Mutating a helical minibinder against dTTP/UTP pyrophosphatase

The site on dTTP/UTP pyrophosphatase from Chlorobium chlorochromatii posed a problem of mixed chemistry. Hydrophobic side chains from its strands and a helix lay close to polar loops and charged residues, so a binder had to cover greasy surface while accommodating groups that would otherwise be in water. All structures and changes in binding described here were computed from models of the complex, and none was measured.

Target sequence: MNLPYPIILASQSPRRRELLALTLLPFETMSVNTPETLNPTLSPEENVLAIAHEKADAVATILAHTKRQAIVLTADTMVAQGRHIFGKPSGFDEAFSMLQHLQGKTHQVHTGFTLRTPTINHSEYVTTHVTLNAMSSEAIAHYLHQQQPYDKAGSYGIQDPLMACHISSINGCYYNVVGLPLSRVWLALQAIIAQQ

Starting binder, 81 residues: PTQLEKNKEEMERLYKKFMKVASEMSPEDAEFVAMVKKEISEFLKYLEGLSGQEEEDTVGYIIDLLKFFINLLEDLKARRQ

Folding the sequences together gives this model.
Amino acid sequence: MNLPYPIILASQSPRRRELLALTLLPFETMSVNTPETLNPTLSPEENVLAIAHEKADAVATILAHTKRQAIVLTADTMVAQGRHIFGKPSGFDEAFSMLQHLQGKTHQVHTGFTLRTPTINHSEYVTTHVTLNAMSSEAIAHYLHQQQPYDKAGSYGIQDPLMACHISSINGCYYNVVGLPLSRVWLALQAIIAQQ
Amino acid sequence: PTQLEKNKEEMERLYKKFMKVASEMSPEDAEFVAMVKKEISEFLKYLEGLSGQEEEDTVGYIIDLLKFFINLLEDLKARRQ
Repeated sequence: MNLPYPIILASQSPRRRELLALTLLPFETMSVNTPETLNPTLSPEENVLAIAHEKADAVATILAHTKRQAIVLTADTMVAQGRHIFGKPSGFDEAFSMLQHLQGKTHQVHTGFTLRTPTINHSEYVTTHVTLNAMSSEAIAHYLHQQQPYDKAGSYGIQDPLMACHISSINGCYYNVVGLPLSRVWLALQAIIAQQ
Repeated sequence: PTQLEKNKEEMERLYKKFMKVASEMSPEDAEFVAMVKKEISEFLKYLEGLSGQEEEDTVGYIIDLLKFFINLLEDLKARRQ
């Protein structure tokens, strides 16, 4: 793949860094602070796009000062059931409540991403459906005590010990659930090359 | 030393290098340099509250961030000459 500019992954997520490394493409990692405020008038899909755009705009400001040219990749991921967004919990009680809602049901994981160059501003979202086994209150509490997944939307990580045992099925891209839909990112990178 | 201890030593080395490069920037870049320092400072504060895997991941991220901004500032400094 002959890219016109270096890739900058603008994310502090170690999972996204590990995922992008699977492409074997060279990239640098950075990020800037953005508010990432949910807009309640937007769908979950629209919100992940809006937040990814916000991150890209902030990085563009830094790059414009230095005149550095790059392919900037930003992303945001949300766990949702319909229009209801499951954010990061404030602690055990909220995490427990979220998992009580999600257990034994199918929910959605939406990841929005942008690929921005000096001349191209591409964005899209990807949705994966995740189904959890029924989980007793004791199973939920055990997982929460062991993993303390309070930095994760929906109060769970699909790769976490114990939680891996409760995933019934996935319909869609697995890597999208982890944090970056690699197949769509790869095809979007190829489209950027074709537009040069 | 443990891998975490090695990584913390590397992070500290890079932070010192970053602060040196930042101090050598022209006055016309002062506001930009202050913004970059603030971004790094916020991640260092965040690190202080972490342990275990989150601490290890955040140290790795701060190393990447420091490398990125050192290169950025050195490129900018070279262009000002």

The binder presented its second and third helices to the target. Each candidate was compared with the template, meaning the best design up to that point.

The first candidate combined Phe32→Ile with Leu72→Val and was a far poorer predicted binder. In the template, Phe32 on the second helix lay against the target's Ile62, His65 and Thr66, while Leu72 on the third met its Thr66 and Arg68. The mutant could not be placed with confidence. Both replacements were smaller and branched at the beta carbon, which may have disturbed packing or the helices, but their effects could not be separated.

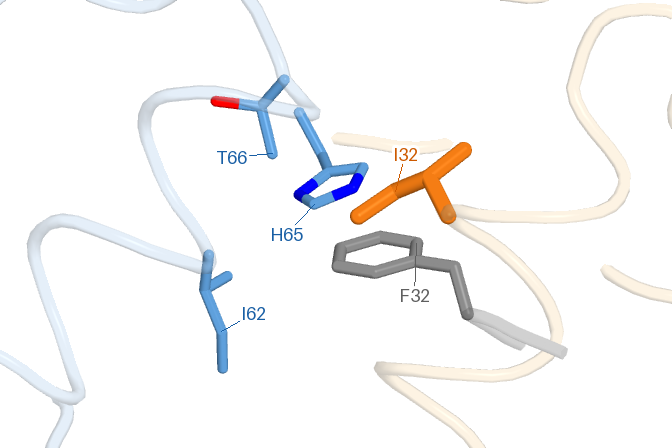
Phe32→Ile, with the old side chain in gray, the new one in orange and target Ile62, His65 and Thr66 in blue. These views use one predicted model apiece and draw its polar contacts as dashes; the text counts only contacts that most of the models share.

With Phe68→Tyr and Asp75→Asn, both on the third helix, predicted affinity decreased sharply. Phe68 had rested on the target's strand residues Ile8, Glu28 and Met30, and Asp75 had formed a salt bridge with its Arg68. No reliable arrangement emerged for the mutant complex. A hydroxyl in a largely hydrophobic patch and a missing charge were both plausible costs.

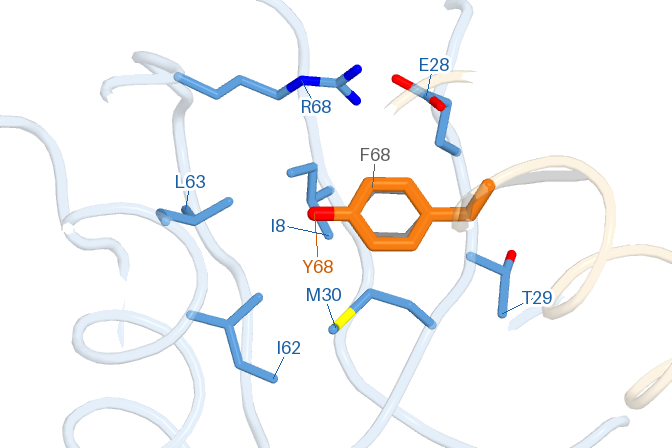
Phe68→Tyr, overlaid on the template's pose, with target Ile8, Glu28, Thr29, Met30, Ile62, Leu63 and Arg68.

Asp75→Asn alone gave a poorer predicted binder. The neutral amide lost the salt bridge to the target's Arg68 and found no lasting partner, and the binder's Tyr61 came away from target Thr29. The penalty was milder than in the double mutant, suggesting that Tyr68 had added harm of its own.

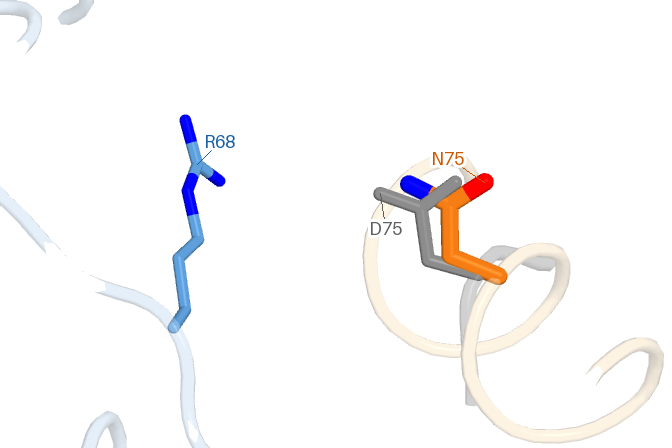
Asp75→Asn beside target Arg68.

The Phe32→Met candidate was expected to be a much weaker binder. A flexible chain replaced the rigid ring that had covered the target's Ile62, His65 and Thr66, and the binder's position became uncertain. Hydrophobic character alone was apparently insufficient here.

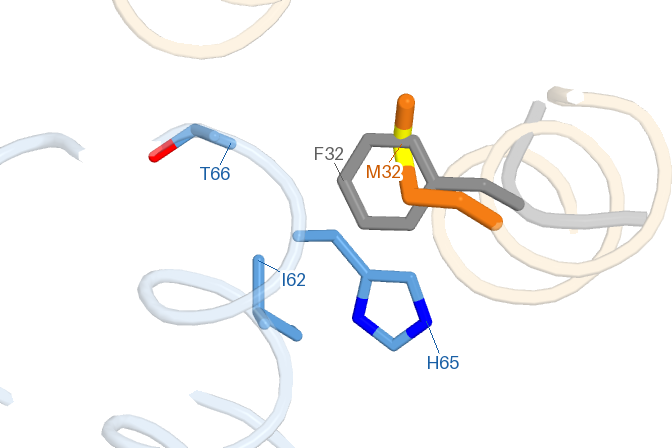
Phe32→Met beside target Ile62, His65 and Thr66.

Tyr61→Val, on the third helix, increased predicted affinity and became the template. Tyrosine had spread across the target's Gln12, Thr29 and Met30 and hydrogen-bonded to the backbone of Ser31, whereas valine touched only Gln12. Elsewhere, binder Phe43 gained contact with target Ser31, binder Asp29 lost its hydrogen bond to target His65, and binder Glu39 left target Val32. The contacts did not readily explain the gain, though removing a bulky ring may have let the helices settle more comfortably.

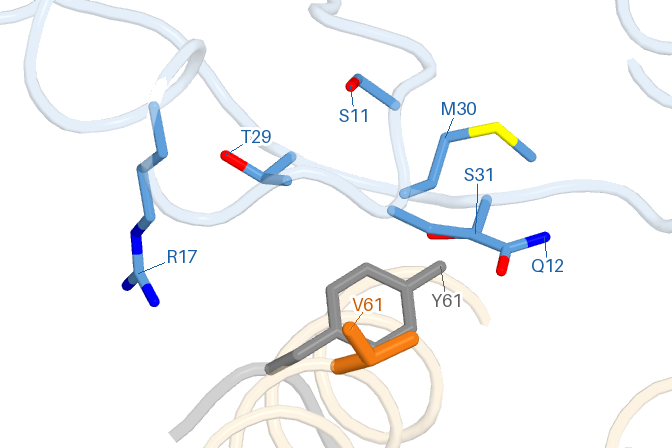
Tyr61→Val among target Ser11, Gln12, Arg17, Thr29, Met30 and Ser31.

Arg79→Ser left predicted affinity essentially unchanged and was not kept. Near the end of the third helix, arginine had hydrogen-bonded to the backbone of the target's Thr66 and leaned against Lys67, while serine made no persistent contact. Losing those interactions may have been offset by removing a positive charge from beside the lysine.

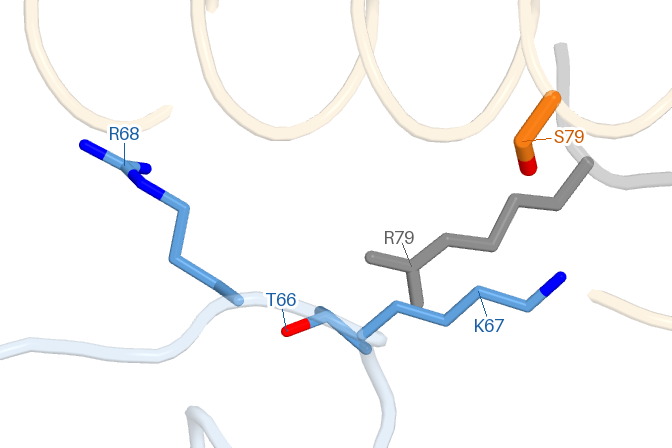
Arg79→Ser near target Thr66, Lys67 and Arg68.

Leu76→Arg made a far poorer predicted binder. This third-helix leucine had only grazed the target's His65, yet the mutant had no dependable placement. So slight a contact could hardly explain the loss. Arginine might have been repelled by the target's nearby Lys67 and Arg68, or might have upset the binder's own packing.

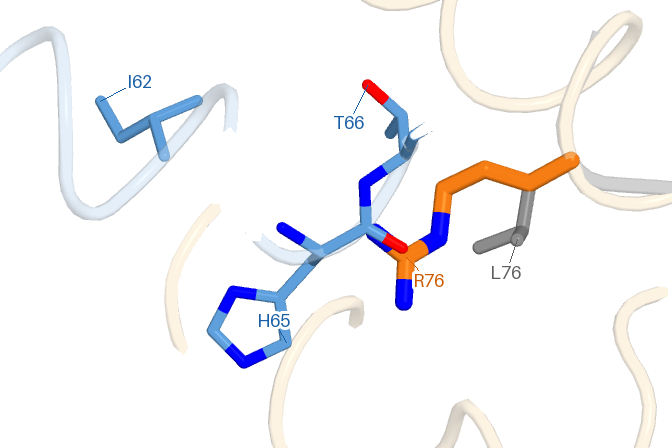
Leu76→Arg, overlaid on the template's pose, with target Ile62, His65 and Thr66.

The Leu72→Thr candidate was expected to bind about as well as the template, which stayed in place. Threonine kept the contact with the target's Thr66 and hydrogen-bonded to Arg68, against which leucine had simply packed. The binder's Met35, Phe68 and Leu76 gained contacts with target His65, Arg68 and Thr66, respectively, but Asp75 lost its salt bridge. These changes seemed to cancel.

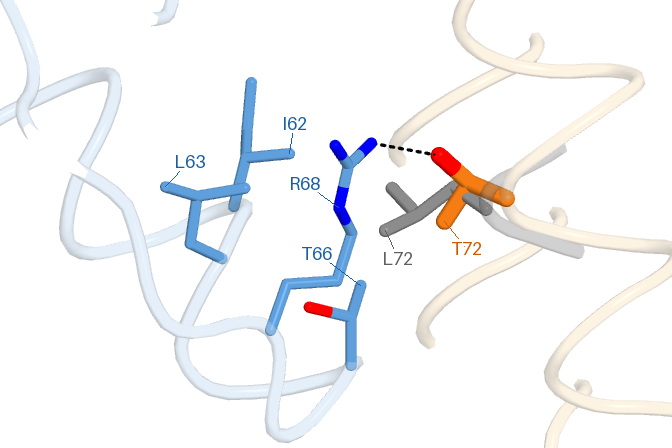
Leu72→Thr among target Ile62, Leu63, Thr66 and Arg68.

Pairing Phe68→Val with Asp75→Glu greatly decreased predicted affinity. The modelled complex was too uncertain to show new contacts. Valine probably could not fill the ring's place against the target's Ile8 and Met30, and glutamate, though still negative, was longer than the aspartate that had paired with target Arg68. Either mutation, or both, could have been responsible.

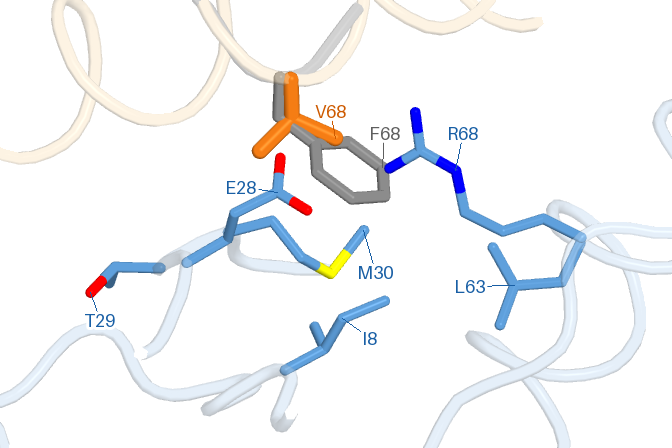
Phe68→Val, overlaid on the template's pose, with target Ile8, Glu28, Thr29, Met30, Leu63 and Arg68.

Asp75→Gln produced a much poorer predicted binder. The salt bridge to the target's Arg68 dwindled to a glancing touch. Both neutral amides had now fared worse than aspartate, which suggested that a short, negatively charged side chain suited this position.

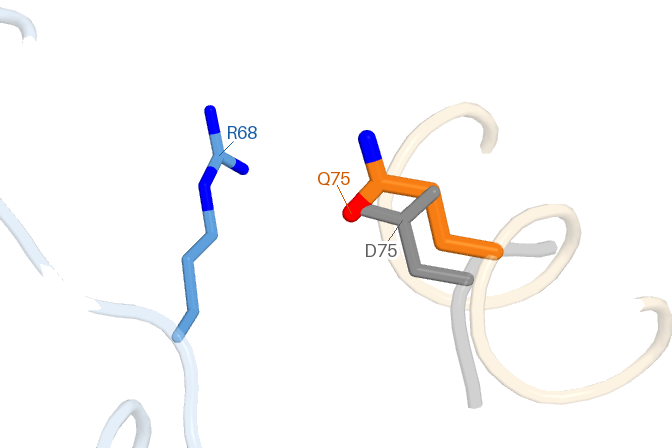
Asp75→Gln beside target Arg68.

With Phe43→Tyr on the second helix, the candidate was expected to be a far weaker binder. Phenylalanine had nestled against the target's loop residues Gln12, Ser31 and Asn33. Tyrosine still lay against Asn33 but met the other two through hydrogen bonds. Those bonds may not have repaid the cost of stripping water from the hydroxyl and fitting it into the interface.

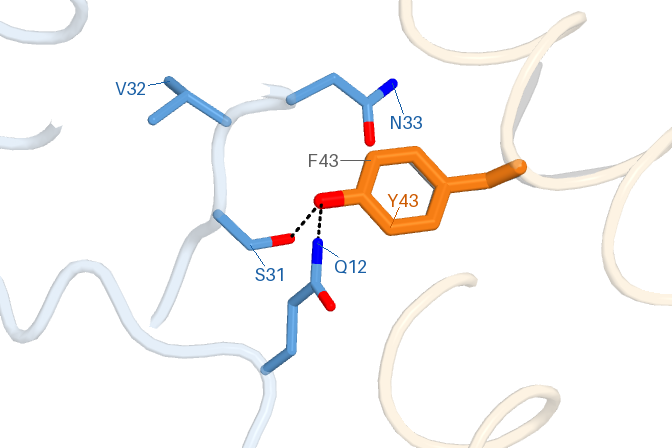
Phe43→Tyr among target Gln12, Ser31, Val32 and Asn33.

Arg79→Glu gave a better predicted binder and was carried forward alongside Val61. Glutamate gave up the hydrogen bond to the backbone of the target's Thr66 but stayed against Lys67. No salt bridge was seen, although opposite charges now lay side by side. Since neutral serine had made no difference, the gain plausibly came from electrostatic attraction.

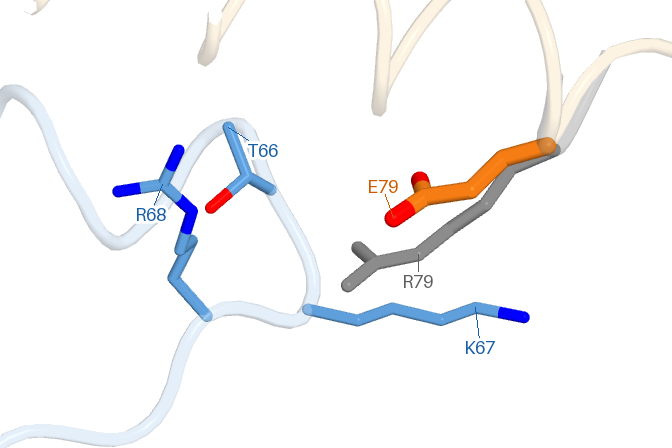
Arg79→Glu near target Thr66, Lys67 and Arg68.

On that template, Glu79→Trp decreased predicted affinity. Where glutamate had touched only the target's Lys67, tryptophan contacted Ile8, Met30, Ile62, Leu63, Thr66 and Arg68, with a hydrogen bond to Thr66. However, the binder now sat differently on the target. The indole seemed to have claimed the hydrophobic patch at the expense of a better overall arrangement.

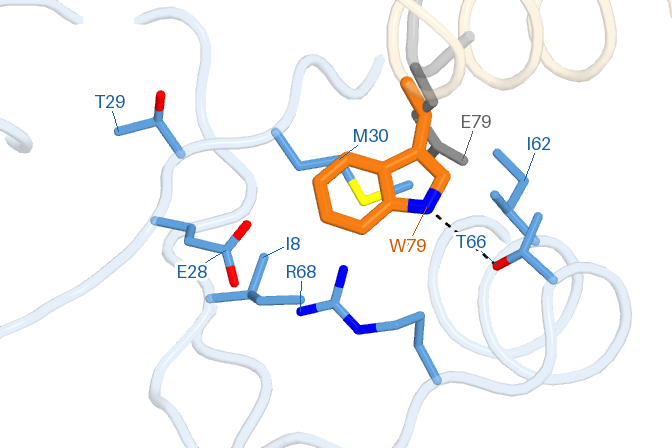
Glu79→Trp, with the old binder overlaid on the new pose, among target Ile8, Glu28, Thr29, Met30, Ile62, Thr66 and Arg68.

The Phe32→Leu candidate was expected to be a stronger binder and became the template. Leucine kept the ring's contact with the target's His65 but no longer reached Ile62. Meanwhile, binder Glu39 returned to target Val32, and binder Phe69 settled onto target Met30. Leucine, less flexible than methionine and branched differently from isoleucine, may have had the shape to let neighbouring residues close in. Those earlier substitutions had been made on a different template, however, and isoleucine was never tried alone.

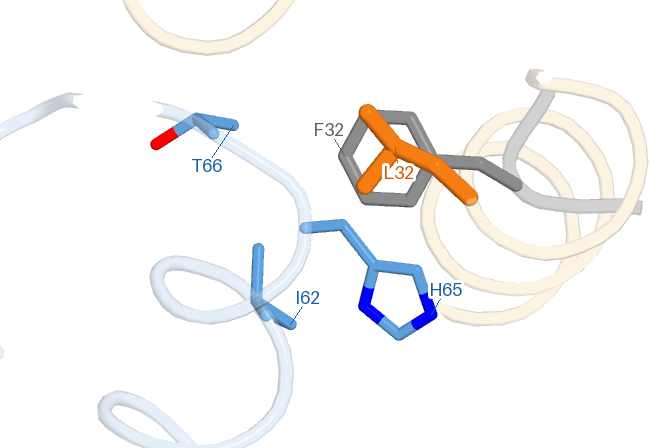
Phe32→Leu beside target Ile62, His65 and Thr66.

Tyr46→Gln together with Leu65→Thr increased predicted affinity, and both were kept. On the second helix, Tyr46 had lacked a consistent partner, whereas glutamine hydrogen-bonded to the target's Asn33. On the third, threonine preserved leucine's contact with target Met30 and added a hydrogen bond to the backbone of Ser31, once a partner of binder Tyr61. Both suited this polar stretch, but neither could be credited separately.

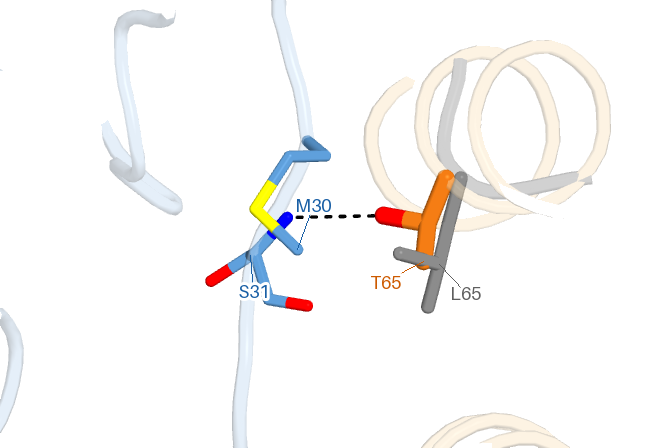
Leu65→Thr beside target Met30 and Ser31.

That candidate was the best overall, carrying Phe32→Leu, Tyr46→Gln, Tyr61→Val, Leu65→Thr and Arg79→Glu. It was a far better predicted binder than the starting design, and its interface was modelled with confidence.

Final sequence: PTQLEKNKEEMERLYKKFMKVASEMSPEDAELVAMVKKEISEFLKQLEGLSGQEEEDTVGVIIDTLKFFINLLEDLKAERQ

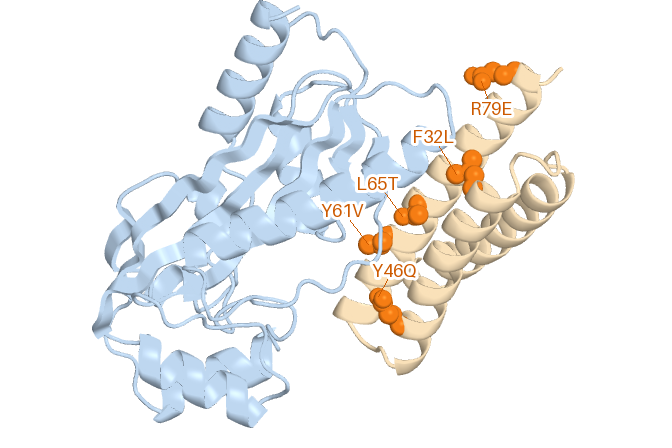
The whole final complex, with the target in pale blue, the binder in pale orange and side chains that differ from the start as orange spheres.

Taken together, the predictions favored a hydrophobic center with polar partners around it. The binder's Phe68 and Phe69 covered the target's Ile8, Met30 and Ile62, with Leu32 and Met35 against target His65 and Phe43 against the target's loops. The binder's Glu39, Gln46 and Thr65 supplied hydrogen bonds to target Asn33 and Ser31, while Asp64 paired with target Arg17. Position 61 favored compact valine over tyrosine, and position 72 accepted leucine or threonine. Near the target's Lys67 and Arg68, the preference was for acidic Asp75 and Glu79, although the Asp75 salt bridge was absent from the final model.

The predictions disfavored methionine at binder position 32, a ring hydroxyl at 43, neutral amides at 75, arginine at 76 and tryptophan at 79. Replacing Phe68 also looked risky, though it was only tried in double mutants. Side chains that matched the local shape and charge generally fared better than those that merely touched more of the target.